Engineer: How can a small protein grip a surface where greasy helix side chains lie beside charged residues and a strand's polar backbone? That is the problem posed by this YueI family protein from Streptococcus.

Target: MADLHEKVLKGALGEKRLNPDEQRYYLGTFSERVVLTILIEKTNKDKVKSFFSEALKHLSEQYDSKLFVKISPQIALSLQMYYLKIAQEQGINATIVDEKTSKSPFGILVHTQSPEYVDKADIYDVFPQLLSQTKEENTPQKKSFFKRLFKK

Starting minibinder: DDEDEDFTEDDFEWFLSQVEKQAAEKDPEDVKRFKRYAKQLIKKGKDPEELMREFKKQNGGNELFVQLFKLFVKMYKQNKDLAELFLEALD

Computed backbone of the complex, before any changes:
């Protein structure tokens, strides 16, 4: 506990991080900084996608420390673009992690600059209303633009 | 054939607008550099990893711009025709 806290402080002071396996798992950060995660297989769920903007607003109000969004290269490219878009709209720094350094079950990870020691960071644990929330999905039509562009 | 789930028209338009916004808000030369690098990938077949390294070297102070070009390289690897359309739309 104390050693991990000290490693985080040393990382903030520019010293080399000593736990590269932890950083691979947590998309470039340490576990104590993580405030929200979305598993790879959950990143494409419409309720998760539509809620992410609200999730970031709540986290920004909850934590004084700056937020960072890490985006896994293992989720579909359209999802990488979507989560980058939402973070940019909130003014939150977002980075798509390099493929060579990522080996994580997380598709999206939000972290702070300083330790917060969140016990349960999964989006369904932090925002359990997602399990009961019903929102009408709007448009069905999205393929016609690209399909027509590819047809000769 | 009918599995058309990765990109929406909204996603494509957002991406275009972000690249163009870099020129309008940060450095007018950014769109020209983006297009120059994109042409090296599409028309000259330059190695994507080498190209990305060169792009980061020249543009590393603009993190969003680096992420946008990273997205473009990924788009190219997934669908060369879509990347060509994107480059034409920047013109």
């Amino acid at each position: 506990m104390a050693d991990l806290h000290e490693k985080v402080l040393k990382g903030a002071l520019g010293e080399k991080r000593l736990n590269p396996d932890e950083q691979r798992y947590y998309l470039g950060t340490f576990s104590e900084r993580v405030v929200l995660t979305i598993l790879i297989e959950k990143t494409n769920k419409d309720k998760v996608k539509s809620f992410f903007s609200e999730a970031l607003k709540h986290l920004s109000e909850q934590y004084d420390s700056k937020l960072f969004v890490k985006i896994s290269p293992q989720i579909a490219l359209s999802l990488q673009m979507y989560y980058l878009k939402i973070a940019q709209e909130q003014g939150i720094n977002a980075t798509i992690v390099d493929e060579k350094t990522s080996k994580s079950p997380f598709g999206i990870l939000v972290h702070t600059q300083s330790p917060e020691y969140v016990d349960k960071a999964d989006i369904y644990d932090v925002f359990p209303q997602l399990l009961s929330q019903t929102k009408e999905e709007n448009t069905p039509q999205k393929k016609s633009f690209f399909k027509r562009l590819f047809k000769k | 054939d009918d599995e058309d789930e990765d990109f929406t028209e909204d996603d494509f338009e957002w991406f275009l607008s972000q690249v163009e916004k870099q020129a309008a808000e940060k450095d007018p030369e950014d769109v020209k550099r983006f297009k120059r690098y994109a042409k090296q990938l599409i028309k000259k077949g330059k190695d994507p990893e080498e190209l990305m390294r060169e792009f980061k070297k020249q543009n590393g102070g603009n993190e969003l711009f680096v992420q946008l070009f990273k997205l473009f390289v990924k788009m190219y690897k997934q669908n060369k025709d879509l990347a060509e359309l994107f480059l034409e739309a920047l013109d």

Analyst: The structures and binding effects here are all computed, not measured. Initially, the binder's Phe7, Trp14, Phe15 and Leu71 cover a target helix bearing Leu77, Met81 and Leu84. The binder's Gln67 and Lys70 hydrogen-bond to the backbone of target Ile96, while its Lys56, Lys70 and Lys74 pair with the target's Asp98 or Glu99.

Engineer: The first trial puts D11T in the binder's first helix and L82V in its fifth. Does that weaken binding?

Analyst: Yes, in the prediction. Thr11 packs on target Met81, which Asp11 only grazes, and Val82 gains target Phe146. But the binder's Phe7 loses target Ser78 and its Trp14 loses Met81, possibly outweighing those gains.

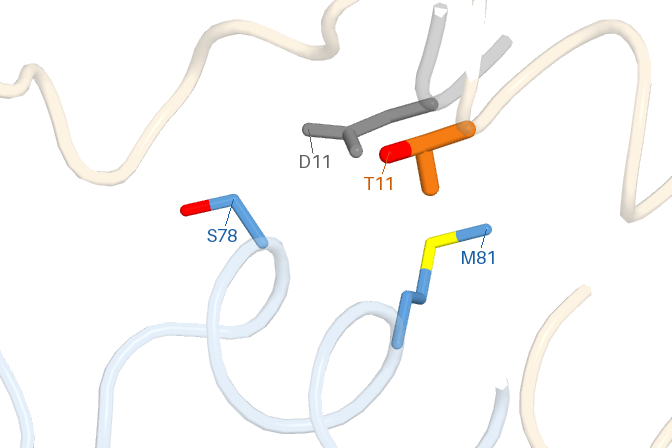
D11T beside target Ser78 and Met81, with the old side chain gray, the new one orange and target residues blue. Throughout, dashed lines are the polar contacts of just the one model drawn; the text follows the consensus of the predictions, so the two can differ.

Engineer: Is binding stronger or weaker with L64H in helix four and N79A in a loop?

Analyst: Neither; it is predicted to be about equal. His64 keeps leucine's packing on target Gln88 and adds a hydrogen bond, while binder Lys70 loses its salt bridge to target Asp98. Position 79 makes no steady contact either way.

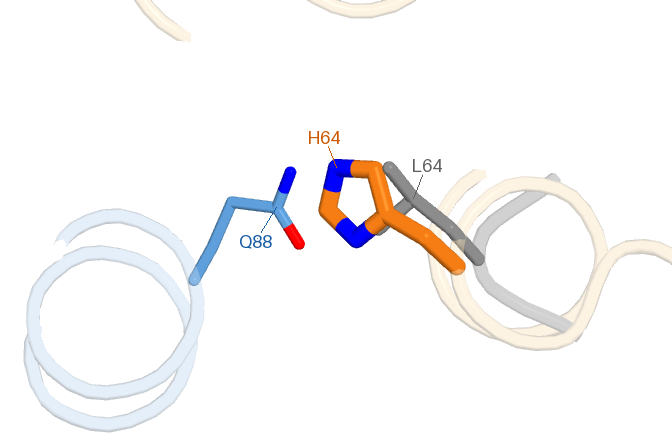
L64H beside target Gln88.

Engineer: Suppose I say D6K, in the opening loop, impairs recognition. True?

Analyst: Not true; predicted recognition stays steady. Both side chains only brush target Ser78, and lysine also brushes target Lys143, so charge seems to matter little here. The starting design remains the current lead.

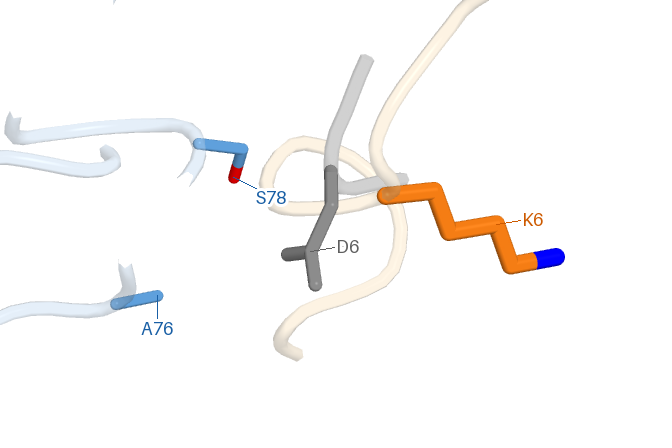
D6K near target Ala76 and Ser78.

Engineer: Should I expect F15H in helix one with K74L in helix four to leave binding intact, or change it?

Analyst: Expect a change, much for the worse, with no reliable placement on the target. Phe15 normally packs on target Met81, and Lys74 lies against target Leu77 while pairing with Glu99. Histidine is more polar and leucine cannot form that salt bridge; either could be responsible.

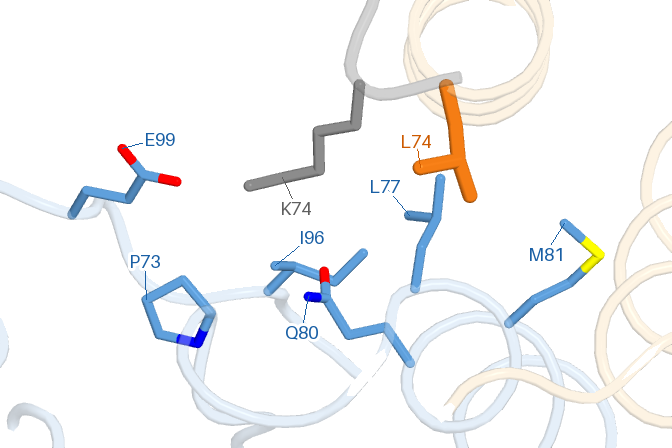
K74L near target Leu77, Gln80 and Glu99, with the variant overlaid on the earlier pose.

Engineer: Following F7R in the opening loop and L71F in helix four, how does the binder compare with the current lead?

Analyst: It is predicted to bind far worse, and its position becomes uncertain. Phe7 covers target Leu77, Ser78 and Met81, and Leu71 meets target Leu84 and Ile96. Arginine may bring charge onto a greasy patch, or phenylalanine may crowd a snug space.

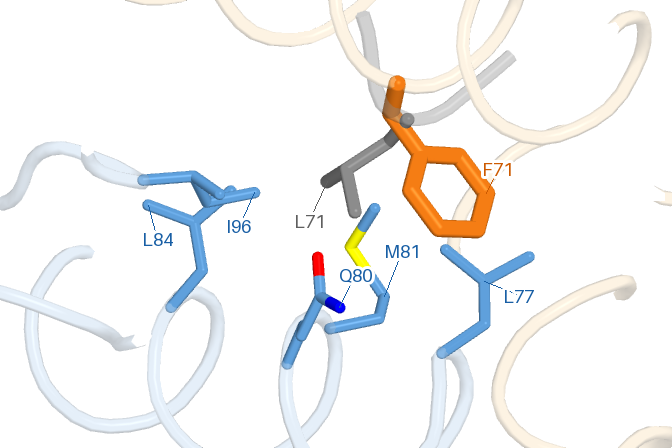
L71F among target Leu77, Met81, Leu84 and Ile96.

Engineer: Does K70R in helix four with L82W in helix five weaken binding?

Analyst: It does, as modelled. Lys70 packs on target Ile96, bonds to its backbone and pairs with Asp98, whereas Arg70 only skims Ile96. Trp82 finds no steady contact. Positive charge alone seems insufficient at 70, though the mutations are not separated.

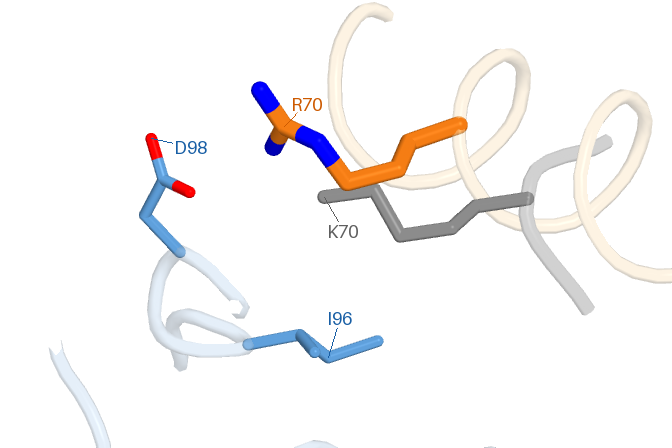
K70R beside target Ile96 and Asp98.

Engineer: Stronger or weaker with W14F in helix one and K74F in helix four?

Analyst: Far weaker in the prediction, without a dependable binding arrangement. Trp14 spans target Met81, Leu84 and Lys85, and phenylalanine offers less surface. Replacing Lys74 again removes the charge facing target Glu99, but the blame could lie with either mutation.

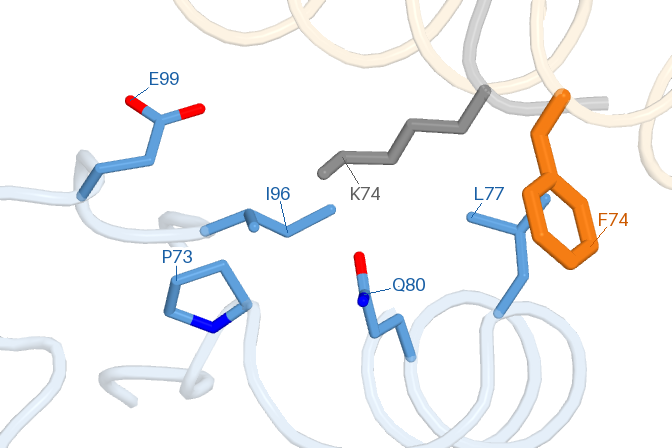
K74F near target Leu77, Gln80 and Glu99.

Engineer: E9P in helix one with K56E in helix three would impair recognition. True?

Analyst: True, severely, by prediction; no convincing complex emerges. Glu9 has no steady contact, but proline could disturb its helix. Lys56 pairs with target Asp98, so glutamate could turn attraction into repulsion.

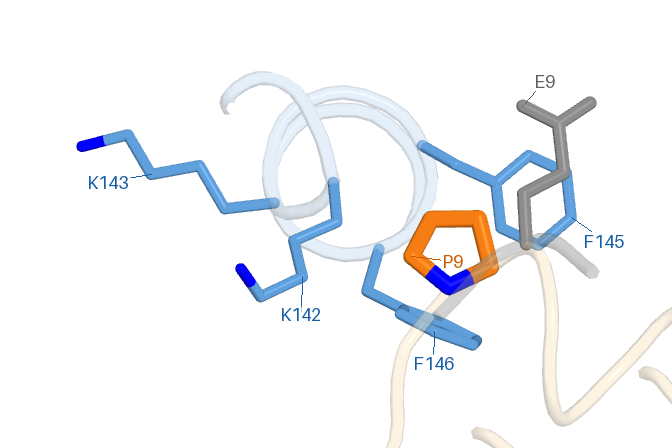
E9P near target Lys142, Phe145 and Phe146, with the variant overlaid on the earlier pose.

Engineer: Should D11E, in helix one, leave binding intact or change it?

Analyst: It should leave predicted binding intact. The longer acid packs on target Met81 instead of grazing it and Ser78, with no evident benefit. The current lead is still the starting design.

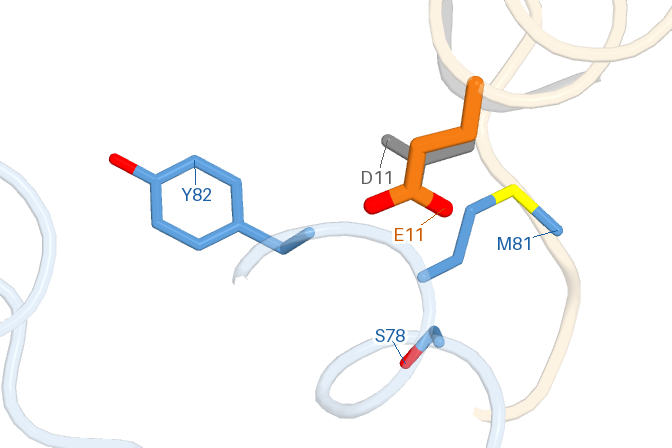
D11E beside target Ser78, Met81 and Tyr82.

Engineer: How does the binder compare after E63N, in helix four?

Analyst: It is predicted to bind far better and becomes the current lead. Glu63 has no steady contact, while Asn63 hydrogen-bonds to target Asn93 and the backbone of Ala94. A short, neutral amide can both donate and accept hydrogen bonds, which plausibly suits this strand. Binder Lys74 also gains packing on target Gln80.

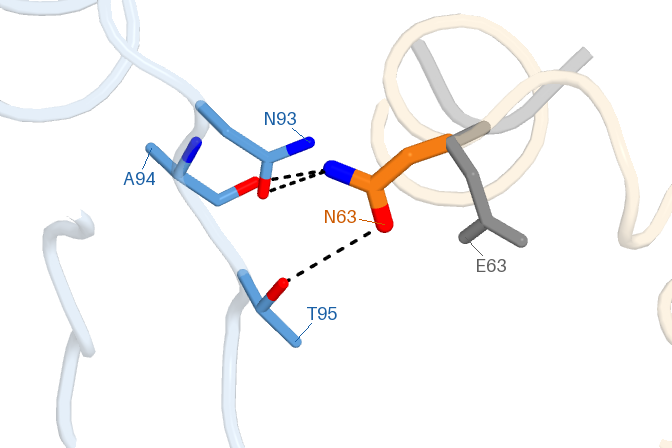
E63N beside target Asn93, Ala94 and Thr95.

Engineer: Does K70L in helix four with D81E in helix five weaken binding?

Analyst: Yes, predicted binding falls. Leu70 still packs on target Ile96 but cannot bond to its backbone or pair with Asp98. Glu81 loosens aspartate's contact with target Phe150, and binder Asn63 loses both hydrogen bonds. Together with K70R, this suggests that lysine's particular reach and amine matter.

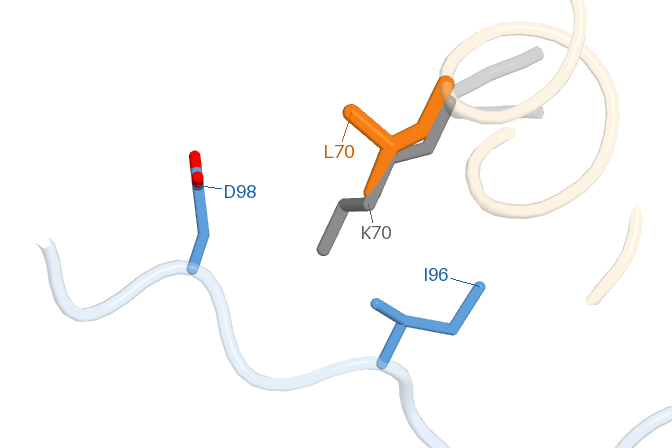
K70L beside target Ile96 and Asp98.

Engineer: Which word fits F7W in the opening loop with W14Y in helix one, stronger or weaker?

Analyst: Weaker, by a large predicted margin, with no trustworthy placement. In the current lead, Phe7 fits among target Leu77, Ser78, Met81 and Phe146, and Trp14 covers Met81, Leu84 and Lys85. One ring grows and the other shrinks, so shape may matter beyond aromatic character.

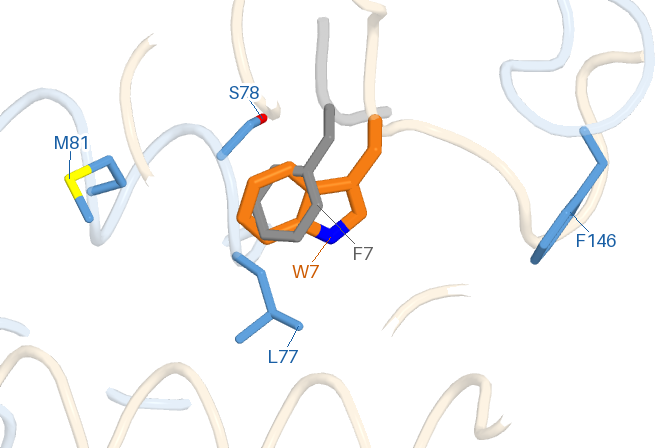
F7W among target Leu77, Ser78, Met81 and Phe146.

Engineer: D4E in the opening loop with F15Y in helix one would impair recognition. True?

Analyst: Not true; predicted recognition improves, making this the current lead. Asp4 only brushes target Ser78, whereas Glu4 bonds to it through its backbone and packs on target Asn44. Tyr15 retains phenylalanine's packing on target Met81, and binder Asp11 gains a salt bridge to target Lys85. Neither mutation can take sole credit.

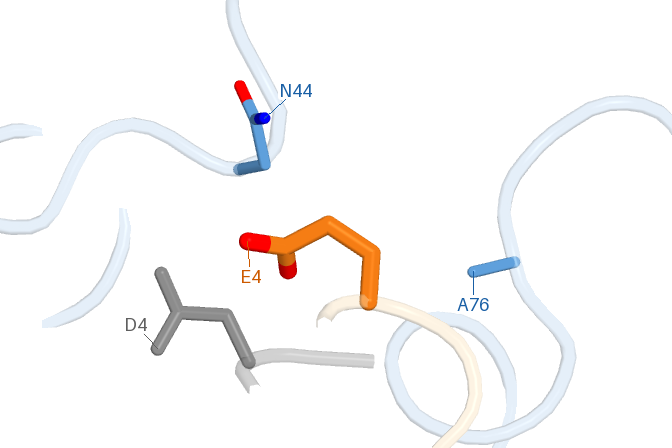
D4E near target Asn44 and Ala76.

Engineer: Should I expect L64F and Q78L, both in helix four, to leave binding intact or change it?

Analyst: Expect a change for the better, and both carry forward. Phe64 keeps leucine's contact with target Gln88 but loses Leu84, and position 78 only grazes target Leu77 either way. Those contacts do not explain the gain. It may come from binder Trp14 trading target Met81 and Leu84 for packing and a hydrogen bond with Glu89, while binder Tyr15 bonds to the Met81 backbone.

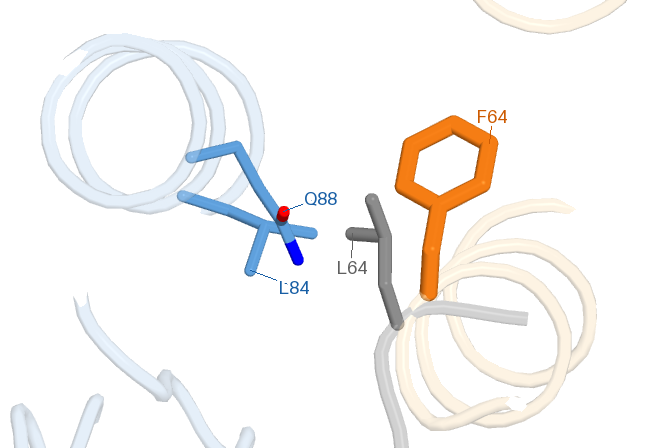
L64F beside target Leu84 and Gln88.

Engineer: Following K35I in helix two and L71I in helix four, how does the binder compare with the current lead?

Analyst: Its predicted binding is far worse, and its placement is unresolved. Lys35 has no steady contact, while Leu71 nestles among target Met81, Leu84 and Ile96. Isoleucine branches nearer the backbone and may fit poorly, although K35I could instead affect the fold.

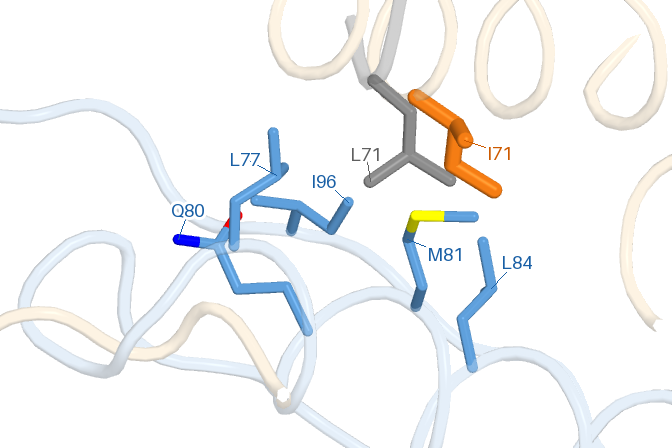
L71I among target Met81, Leu84 and Ile96, with the variant overlaid on the earlier pose.

Engineer: Does D6P in the opening loop with L82Q in helix five weaken binding?

Analyst: Yes, as computed. Asp6 bonds through its backbone to target Ser78, and Leu82 brushes target Phe146 and Leu149; neither replacement keeps steady contact. Binder Glu5 also loses backbone bonds with target Leu77 and Ser78. Proline lacks an amide hydrogen and restricts the chain, which may explain why this fares worse than lysine did.

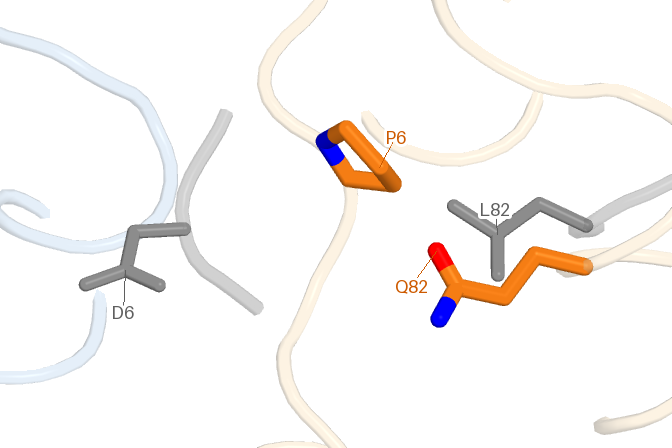
D6P and L82Q, with the old binder overlaid on the new pose and no target residue close enough to draw.

Engineer: Stronger or weaker with E3G in the opening loop and D30V in helix two?

Analyst: Neither; predicted binding is about equal. These positions make no steady target contact before or after, and the current lead stays.

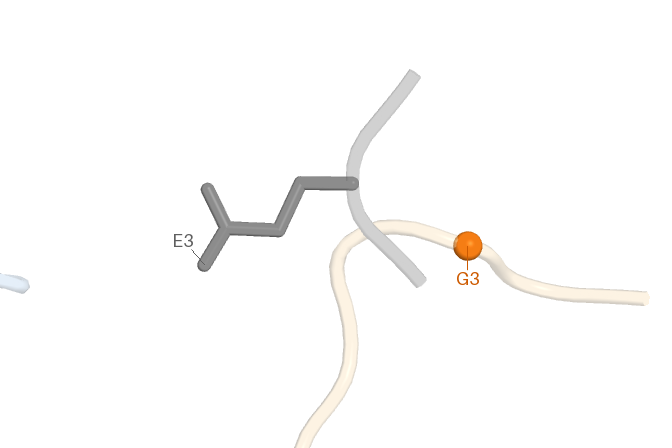
E3G, with the old binder overlaid on the new pose and no target residue close enough to draw.

Engineer: Which design comes out best overall?

Analyst: The one carrying D4E, F15Y, E63N, L64F and Q78L. It is predicted to bind far better than the start, with a confidently modelled interface.

Final design: DDEEEDFTEDDFEWYLSQVEKQAAEKDPEDVKRFKRYAKQLIKKGKDPEELMREFKKQNGGNNFFVQLFKLFVKMYKLNKDLAELFLEALD

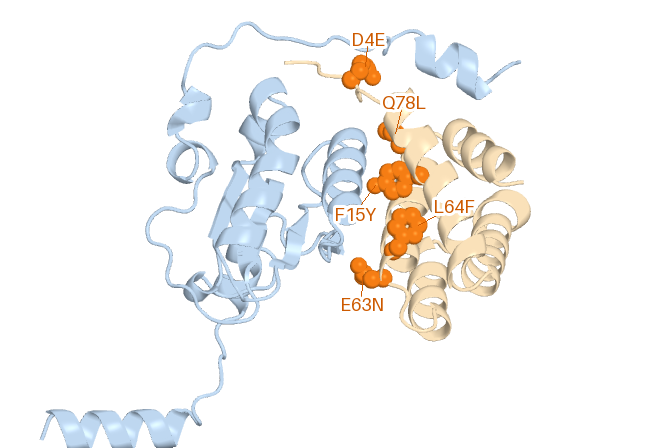
The final complex, with the target pale blue, the binder pale orange and side chains differing from the start as orange spheres.

Engineer: So what does this target want from a binder?

Analyst: The predictions favor close-fitting side chains over the target's Leu77, Met81 and Leu84, supplied by binder Phe7, Tyr15 and Leu71. Beside them, binder Trp14 and Phe64 meet target Gln88, Asp11 pairs with target Lys85, and Lys74 lies along target Leu77 and Gln80.

Along the target's strand, they favor hydrogen bonds to the backbone, from binder Asn63 to Ala94 and from binder Gln67 and Lys70 to Ile96. Asparagine at 63 is the only gain traced to a single mutation. The binder's Glu5 and Asp6 add bonds around target Ser78.

They argue against proline at binder positions 6 or 9, reversing the charge at 56, replacing Lys70 or Lys74, and reshaping Phe7, Trp14 or Leu71. Each warning comes from paired mutations, so the individual culprits remain uncertain.